# Antibody recognition of an acyl carrier protein

The target was an acyl carrier protein from Sandarakinorhabdus, a member of a family that shuttles growing acyl chains between enzymes. Its site combined helical residues, including serine, histidine, methionine, valine, glutamate and arginine, with loops bearing a tyrosine and several small residues.

Target sequence: MTLIDQIRDVFLTELGIPEEEFAPTLAYGAIPEWDSASHMVIVTALEERFGIMFESDELVELSTVARIEEALKAKGVEDGGAA

Starting antibody Fv: VH: DVQLQESGPSLVKPSQTLSLTCSVTGDSATIDDLSWIRKFPGNRLEYMGFVFFLDLTYYNPSLKSRISITRDTSKNQYYLDLNSVTTEDTATYYCANFLLDYWGQGTLVTVSA VL: DIVLTQSPATLSVTPGNSVSLSCRASQSIGVALHWYQQKSHESPRLLIKYTSQRASGIPSRFSGSGSGTDFTLSINSVETEDFGMYFCQQDTTSLRTFGGGTKLEIK

Here is the predicted structure of the unmutated complex.
Amino acid sequence: MTLIDQIRDVFLTELGIPEEEFAPTLAYGAIPEWDSASHMVIVTALEERFGIMFESDELVELSTVARIEEALKAKGVEDGGAA
Amino acid sequence: DVQLQESGPSLVKPSQTLSLTCSVTGDSATIDDLSWIRKFPGNRLEYMGFVFFLDLTYYNPSLKSRISITRDTSKNQYYLDLNSVTTEDTATYYCANFLLDYWGQGTLVTVSA
Amino acid sequence: DIVLTQSPATLSVTPGNSVSLSCRASQSIGVALHWYQQKSHESPRLLIKYTSQRASGIPSRFSGSGSGTDFTLSINSVETEDFGMYFCQQDTTSLRTFGGGTKLEIK
């Protein structure tokens, strides 16, 4: 599974949204399912899935799916063709 | 519907602190974020920064030594403080949500001796 | 900072004609480009998000296109309520930046 596929699984699971709403451009606050409370649920799920921890000053940067993918790569999470 | 309204002084003297309030009203989902934007004479727009839930902030680096964006969730109010103003800070100040799809009406602040 | 250059600065048009407004970025921003309208004495109004997605309630005569560094807002058959300022804004980083604007005025 690619990194973007794994991020999608977290979003679909934690937000309960249809697959069609997931895109790299999806942003915090753009759909009612992604609000301040669910943002922290997503962050926690990402931390658990990838075995990483976001610092508090990183949380403001996690505002779109694309930015989340970049932040995970910056923490050494690989885009794994073998996952 | 979400409504945003800026309030504060229209005239500030150089070297003082410009302080503005954004009041959030309406029946939409809870707003947990707010941005400040200003428009200078000549129609140049500048993004100043935002505050998120948990009081997480981002500030435009050009303003970082002078700006503070805070909130009082019990009042649904957000605040802009800009220290040490000069005449170059004369602008119309707007508050907006993080996505910049809801804007206040704007308030003109003139910095003059 | 990512600089957005809008051209032309002023565009004079007769109602009923079509126009195109240009926004050029100093580096690639993918599709993270939004368009706003601001009429006299009003606040900015979101027209187009992510290059080509019309915001809610925006008439179909407004459309956007482009990618990377070159973006266009098109207005087919300009109406009298369309006159005013148009701004582009990039959203690839937390420091959002705006273009200098294009004034659309009656010819």
């Amino acid at each position: 599974m690619t990194l973007i596929d794994q991020i999608r699984d977290v979003f679909l699971t934690e937000l309960g949204i249809p697959e069609e709403e997931f895109a790299p451009t999806l942003a915090y606050g753009a759909i009612p399912e992604w609000d301040s409370a669910s943002h922290m649920v997503i962050v926690t799920a990402l931390e658990e899935r990838f075995g990483i921890m976001f610092e508090s000053d990183e949380l403001v940067e996690l505002s779109t799916v694309a930015r989340i993918e970049e932040a995970l790569k910056a923490k050494g999470v690989e885009d794994g063709g073998a996952a | 519907d979400v409504q945003l309204q800026e309030s504060g002084p229209s005239l500030v003297k150089p070297s003082q602190t410009l302080s503005l309030t954004c009041s959030v009203t309406g029946d939409s989902a809870t707003i947990d974020d707010l941005s400040w934007i200003r428009k200078f004479p000549g129609n140049r727009l500048e993004y100043m920064g935002f505050v998120f839930f948990l009081d997480l902030t981002y500030y435009n680096p050009s303003l970082k030594s002078r700006i503070s964006i805070t909130r009082d969730t019990s009042k649904n109010q957000y605040y802009l403080d800009l220290n040490s103003v000069t005449t170059e800070d004369t602008a119309t100040y707007y508050c907006a949500n993080f996505l910049l799809d809801y804007w206040g009406q704007g308030t003109l602040v003139t910095v003059s001796a | 900072d990512i600089v957005l250059t809008q051209s032309p600065a002023t565009l004079s048009v007769t109602p009923g004609n079509s126009v195109s407004l240009s926004c050029r970025a100093s580096q690639s921003i993918g599709v993270a480009l939004h368009w706003y309208q601001q009429k006299s004495h009003e606040s900015p109004r979101l027209l187009i998000k992510y290059t080509s997605q019309r915001a809610s309630g925006i008439p179909s005569r407004f459309s956007g296109s482009g990618s990377g560094t070159d973006f266009t807002l098109s207005i087919n058959s300009v109406e009298t309520e369309d006159f005013g300022m148009y701004f582009c804004q990039q959203d690839t980083t937390s420091l959002r930046t705006f273009g200098g604007g294009t004034k659309l005025e009656i010819k």

None of these antibodies was made or assayed, so every structure and outcome is a computed prediction. Numbering runs sequentially along each chain. Antibody residues are marked VH or VL, and unmarked residues belong to the target. Each variant was built on, and compared with, the best design so far, called the template.

## Tyrosine at VH 53, methionine at VH 99

The first variant had tyrosine in place of VH Phe53, which lay against Tyr28, Ser36, His39 and Met40, and methionine in place of VH Leu99, which covered Gly29 and Ala30. It ranked worse. The tyrosine kept only Ser36 and the methionine only Gly29. A hydroxyl may fit poorly in the phenylalanine's niche, although either mutation could have been responsible.

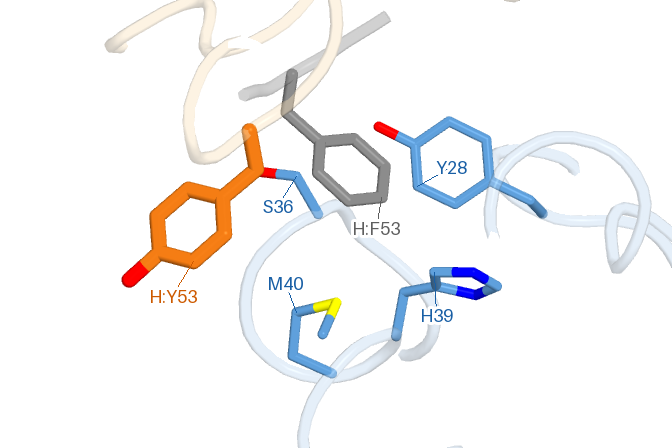
Tyrosine in place of VH Phe53 near Tyr28, Ser36, His39 and Met40, with the old side chain gray, the new one orange and target residues blue. Each close-up shows one of several predicted models, with close polar atoms joined by dashes; the text follows the consensus of the predictions, so the two can differ.

## Glycine at VH 32

VH Asp32 in CDR-H1 rested on Ser36 and hydrogen-bonded to it. With glycine in its place, predicted binding was reduced. Glycine made no lasting contact, and VH Phe53 lost Tyr28, suggesting that the aspartate helped seat the neighboring loop in this template.

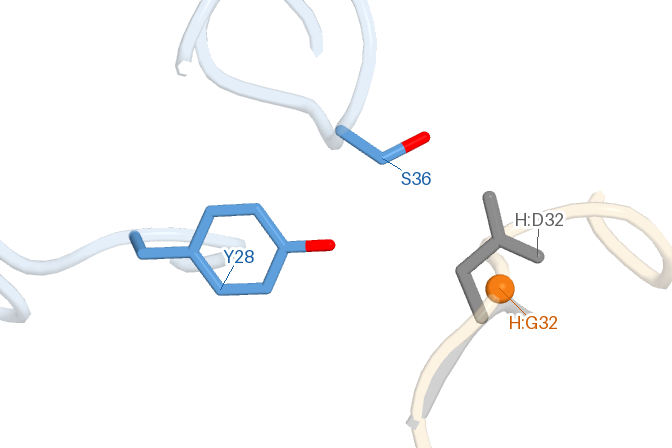
Glycine in place of VH Asp32, with Tyr28 and Ser36.

## Methionine at VH 98, glutamate at VL 94

Methionine went in place of VH Phe98, which contacted Ser63, and glutamate in place of VL Ser94, a hydrogen-bond partner of Glu61. The modelled interface deteriorated. The methionine met Tyr28 instead, and VH Asp33 lost its hydrogen bond to that residue. The glutamate formed a salt bridge with Arg67 but also pressed against Glu61, where repulsion may have offset the gain.

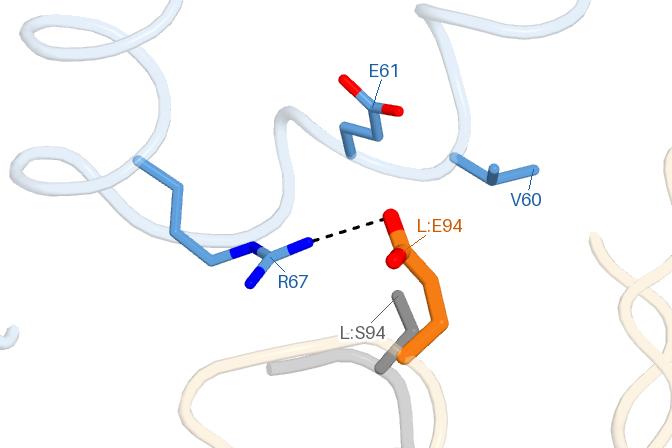
Glutamate in place of VL Ser94, with Val60, Glu61 and Arg67.

## Asparagine at VH 31 and VL 94

Asparagine was put in place of both VH Ile31, which had no steady contact, and VL Ser94, bonded to Glu61. This variant outperformed the template in silico and replaced it. VH Asn31 only grazed Tyr28, Gly29, Trp34 and Asp35, whereas VL Asn94 hydrogen-bonded to Glu61, Arg67 and the Val60 backbone. A neutral amide both donates and accepts hydrogen bonds, which plausibly suited these oppositely charged neighbors, though neither mutation was tried alone.

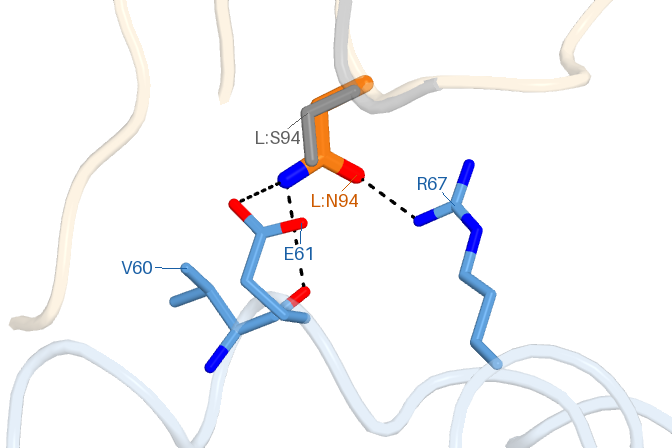
Asparagine in place of VL Ser94, with Val60, Glu61 and Arg67.

## Tryptophan at VH 56, isoleucine at VL 93

This variant carried tryptophan in place of VH Leu56, which lay along Ser56, Leu59 and Val60, and isoleucine in place of VL Thr93, whose backbone bonded to Arg67. It ranked far worse, and the complex could not be modelled with confidence. The bulky indole may have crowded the helix, but no reliable contacts were available to confirm this.

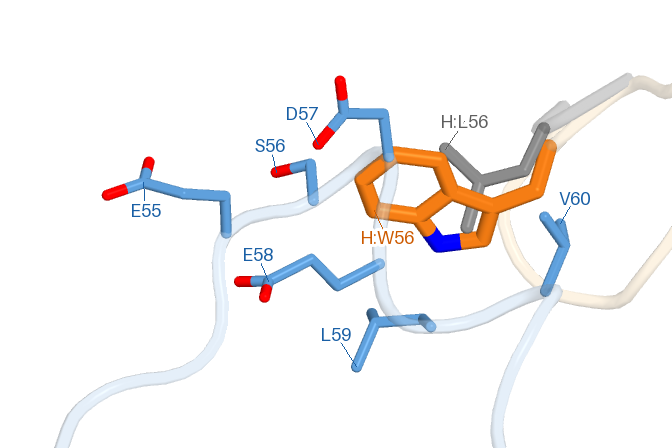
Tryptophan in place of VH Leu56 beside Glu55 through Val60, with the variant laid onto the earlier design's pose.

## Valine at VH 33, leucine at VH 52

VH Asp33 hydrogen-bonded to Tyr28, while VH Phe52 contacted Tyr28 and Val60. With valine in place of the aspartate and leucine in place of the phenylalanine, predicted binding was greatly reduced. No dependable binding geometry emerged. Removing a polar and an aromatic partner of Tyr28 together may have undermined the fit.

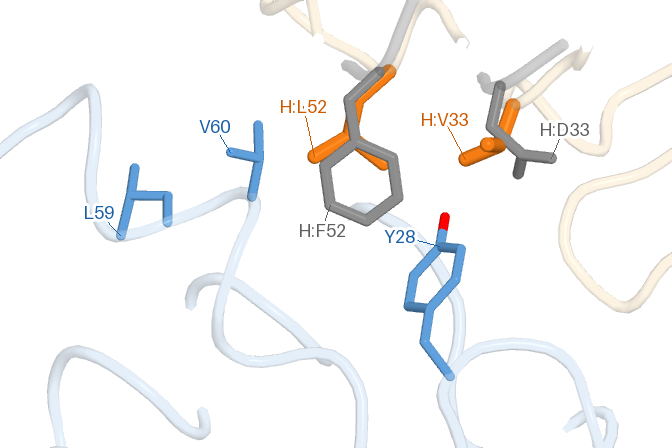
Leucine in place of VH Phe52 and valine in place of VH Asp33, with Tyr28, Leu59 and Val60.

## Asparagine at VL 95

Asparagine was tried in place of VL Leu95, a CDR-L3 residue without a lasting target contact. The modelled interface improved, and the mutation was kept. The asparagine likewise stayed clear of the target, but VL Gln53 gained a hydrogen bond to Thr25 and VL Asp91 regained a salt bridge to Arg67 seen in the starting design. VL Arg96 also approached Arg67, despite their like charges. The benefit was presumably indirect, perhaps through the loop's shape.

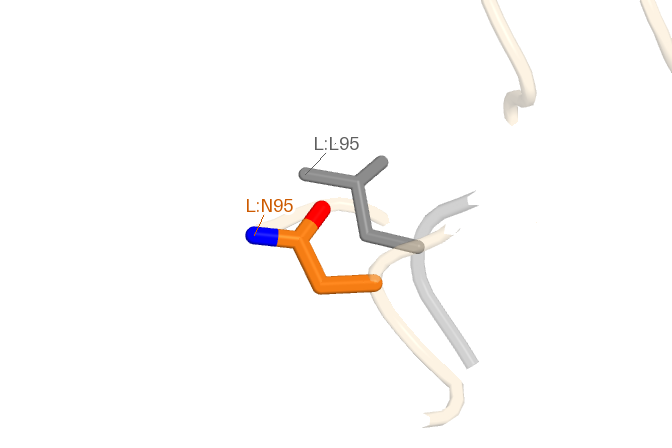
Asparagine in place of VL Leu95, with no target residue close enough to be drawn.

## Aspartate at VL 30

VL Gly30 in CDR-L1 did not steadily touch the target. Aspartate in its place left predicted binding essentially unchanged. It found no partner either, consistent with a position outside the interface.

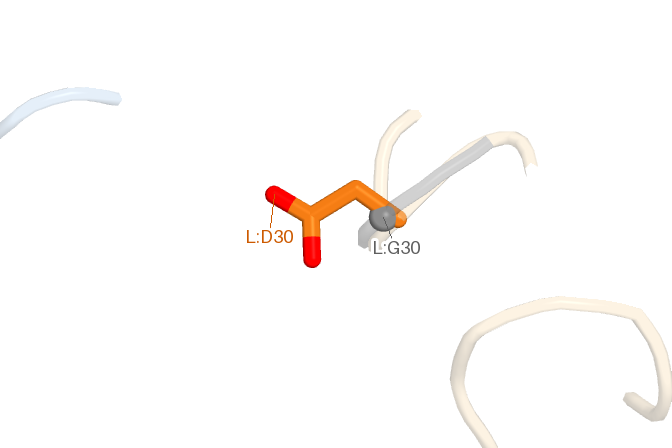
Aspartate in place of VL Gly30, with no target residue near enough to show.

## Valine at VH 99, methionine at VL 50

Valine stood in place of VH Leu99, over Gly29 and Ala30, and methionine in place of VL Tyr50, against Thr25. The variant underperformed in silico. The methionine retained Thr25, but the valine lost Ala30, as methionine at VH 99 had earlier. Leucine's shape may best cover these small residues, although both of its replacements came with a second mutation.

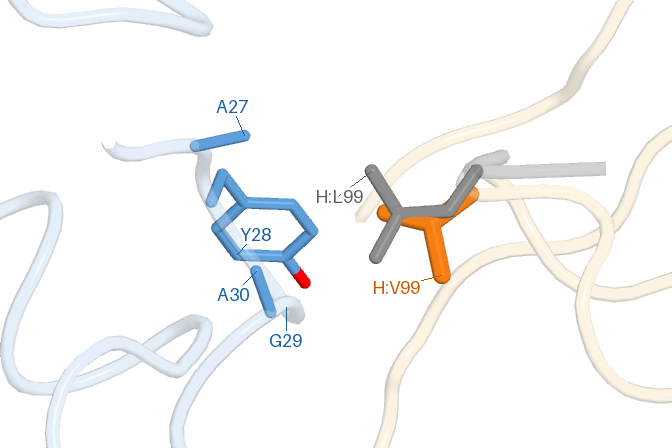
Valine in place of VH Leu99, with Ala27, Tyr28, Gly29 and Ala30.

## Tryptophan at VH 50, tyrosine at VH 56

Tryptophan was introduced in place of VH Phe50, which touched Val60, and tyrosine in place of VH Leu56, which touched Leu59 and Val60. Predicted binding was sharply reduced. The tryptophan held Val60 and the tyrosine met Ser56 and Leu59. Although VH Phe52 gained His39, VH Phe53 lost both His39 and Tyr28. The added bulk probably displaced CDR-H2.

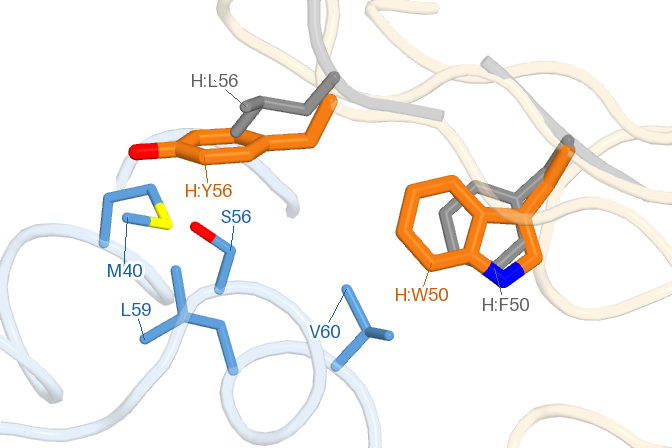
Tyrosine in place of VH Leu56 and tryptophan in place of VH Phe50 near Met40, Ser56, Leu59 and Val60, with the old binder laid onto the new pose.

## Leucine at VH 50, lysine at VL 92

The next variant had leucine in place of VH Phe50, against Val60, and lysine in place of VL Thr92, which only brushed Arg67. It ranked better and became the template. The leucine made little contact with Val60, while the lysine's backbone hydrogen-bonded to Arg67 and the VL Asn94 backbone gained a bond to Glu61. CDR-L3 may have settled more snugly, but the contribution of each mutation was unresolved.

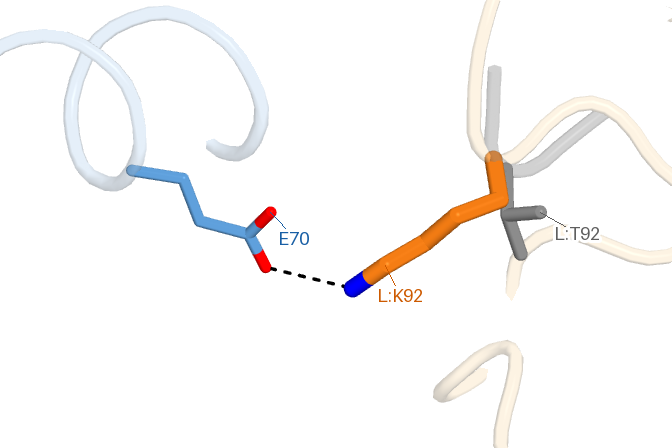
Lysine in place of VL Thr92, with Glu70.

## Serine at VH 29, aspartate at VL 30

Serine in place of VH Ala29 was combined with aspartate in place of VL Gly30, neither old residue having a regular target partner. The variant ranked about level with the template. The serine stayed out of contact, and the aspartate lay near the like-charged Glu70, apparently at little cost.

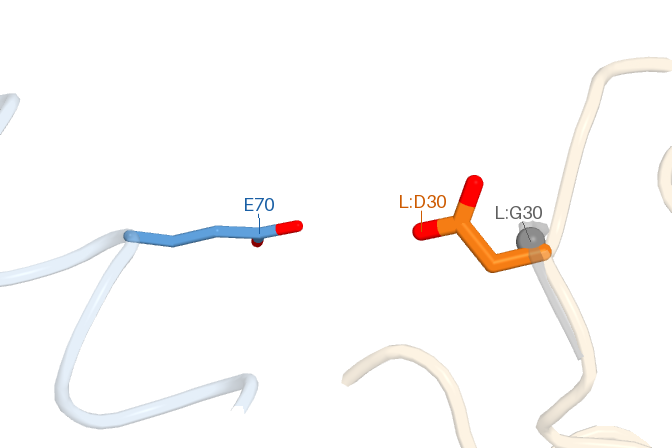
Aspartate in place of VL Gly30, with Glu70.

## Glycine at VH 32, asparagine at VL 52

Glycine again went in place of VH Asp32, the partner of Ser36, now with asparagine in place of the noncontacting VL Ser52. Predicted binding was about the same. Neither new residue engaged the target, and VH Leu56 lost Val60. However, VH Asn31 settled against Tyr28 and Asp35, and VH Asp33 bonded to Tyr28. These contacts may have compensated in a way that the starting design, lacking VH Asn31, could not.

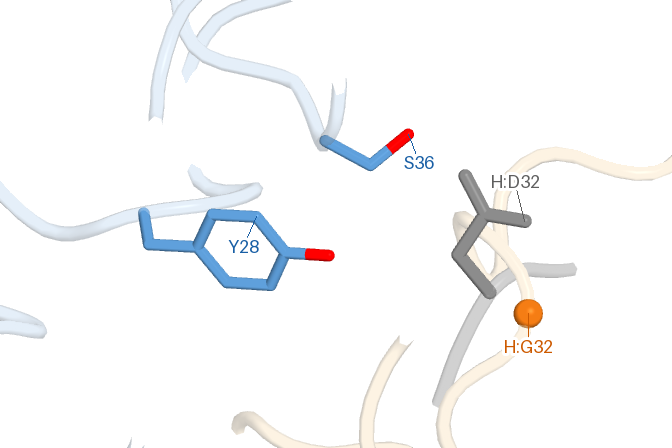
Glycine in place of VH Asp32, with Tyr28 and Ser36.

## Glycine at VH 32, alanine at VL 51

Glycine in place of VH Asp32, bonded to Ser36, was next paired with alanine in place of VL Thr51, which had no steady partner. The ranking hardly moved. Both new residues stayed off the target, and the same shifts recurred at VH Asn31, VH Asp33 and VH Leu56, supporting the idea of compensation within CDR-H1.

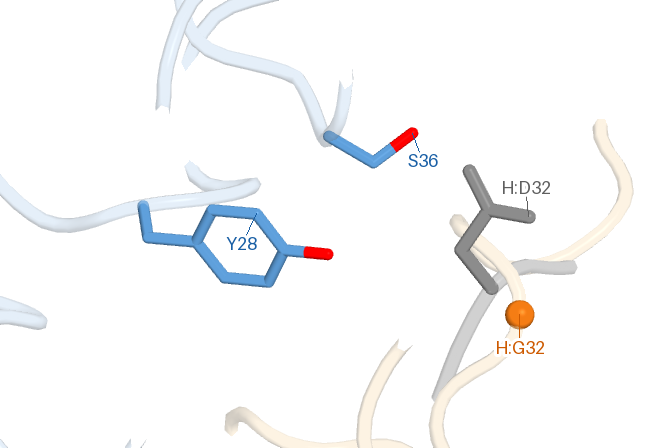
Glycine in place of VH Asp32, shown beside Tyr28 and Ser36.

## Aspartate at VL 30, asparagine at VL 52

This variant placed aspartate and asparagine in place of VL Gly30 and VL Ser52, respectively, both without stable contacts. The modelled interface neither improved nor deteriorated appreciably. The new residues were equally uninvolved, while VH Asn31 gained contact with Tyr28 and VH Asp32 lost its packing against Ser36.

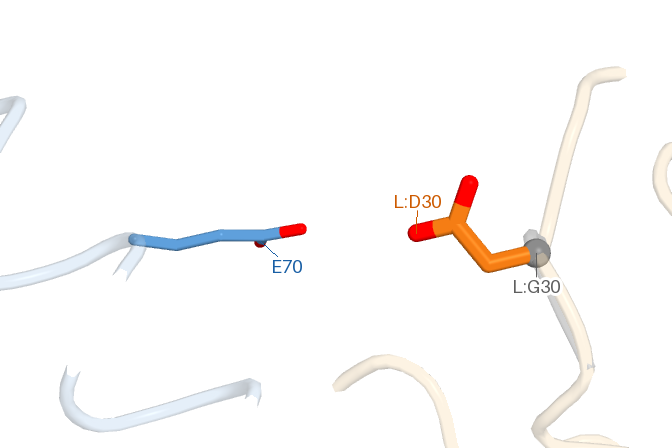
Aspartate in place of VL Gly30, with Glu70.

## The final design and the target's preferences

The best design carried VH Asn31 and Leu50 together with VL Lys92, Asn94 and Asn95. It ranked far better than the start, and its interface was predicted with confidence.

Final antibody Fv: VH: DVQLQESGPSLVKPSQTLSLTCSVTGDSATNDDLSWIRKFPGNRLEYMGLVFFLDLTYYNPSLKSRISITRDTSKNQYYLDLNSVTTEDTATYYCANFLLDYWGQGTLVTVSA VL: DIVLTQSPATLSVTPGNSVSLSCRASQSIGVALHWYQQKSHESPRLLIKYTSQRASGIPSRFSGSGSGTDFTLSINSVETEDFGMYFCQQDKTNNRTFGGGTKLEIK

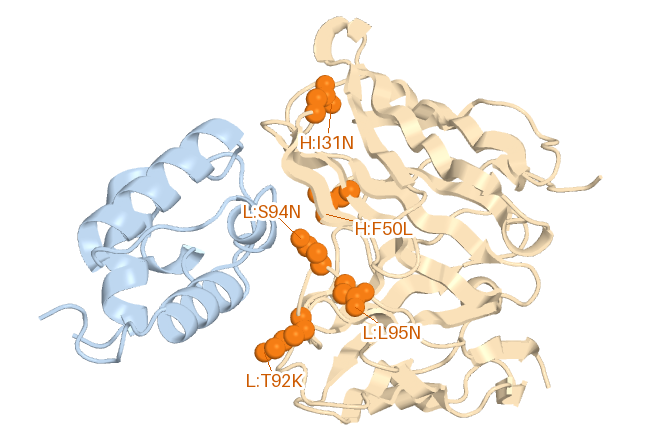
The final complex, with the target pale blue, the binder pale orange and side chains that differ from the start as orange spheres.

The predictions favored a nonpolar VH surface of moderate bulk. VH Phe52 and Phe53 between them covered Tyr28, Ser36, His39, Met40 and Val60. Leucines at VH 54, 56 and 99 met Met40, Val60 and the Gly29–Ala30 loop, respectively, and VH Phe98 rested on Ser63. The bond from VH Asp32 to Ser36 mattered initially but appeared dispensable later.

On the VL side, they favored polar recognition of Glu61 and Arg67, through a carboxylate at VL 91, backbone hydrogen bonds from VL 91 to 94 and a neutral amide at VL 94. Asparagine at VL 95 helped without touching the target, and VL Tyr50 and Gln53 held Thr25. Since most mutations came in pairs, the cautions were tentative: the models argued against larger aromatics at VH 50 and 56, a negative charge beside Glu61, replacing VH Phe53 or Leu99, and stripping Tyr28 of its partners.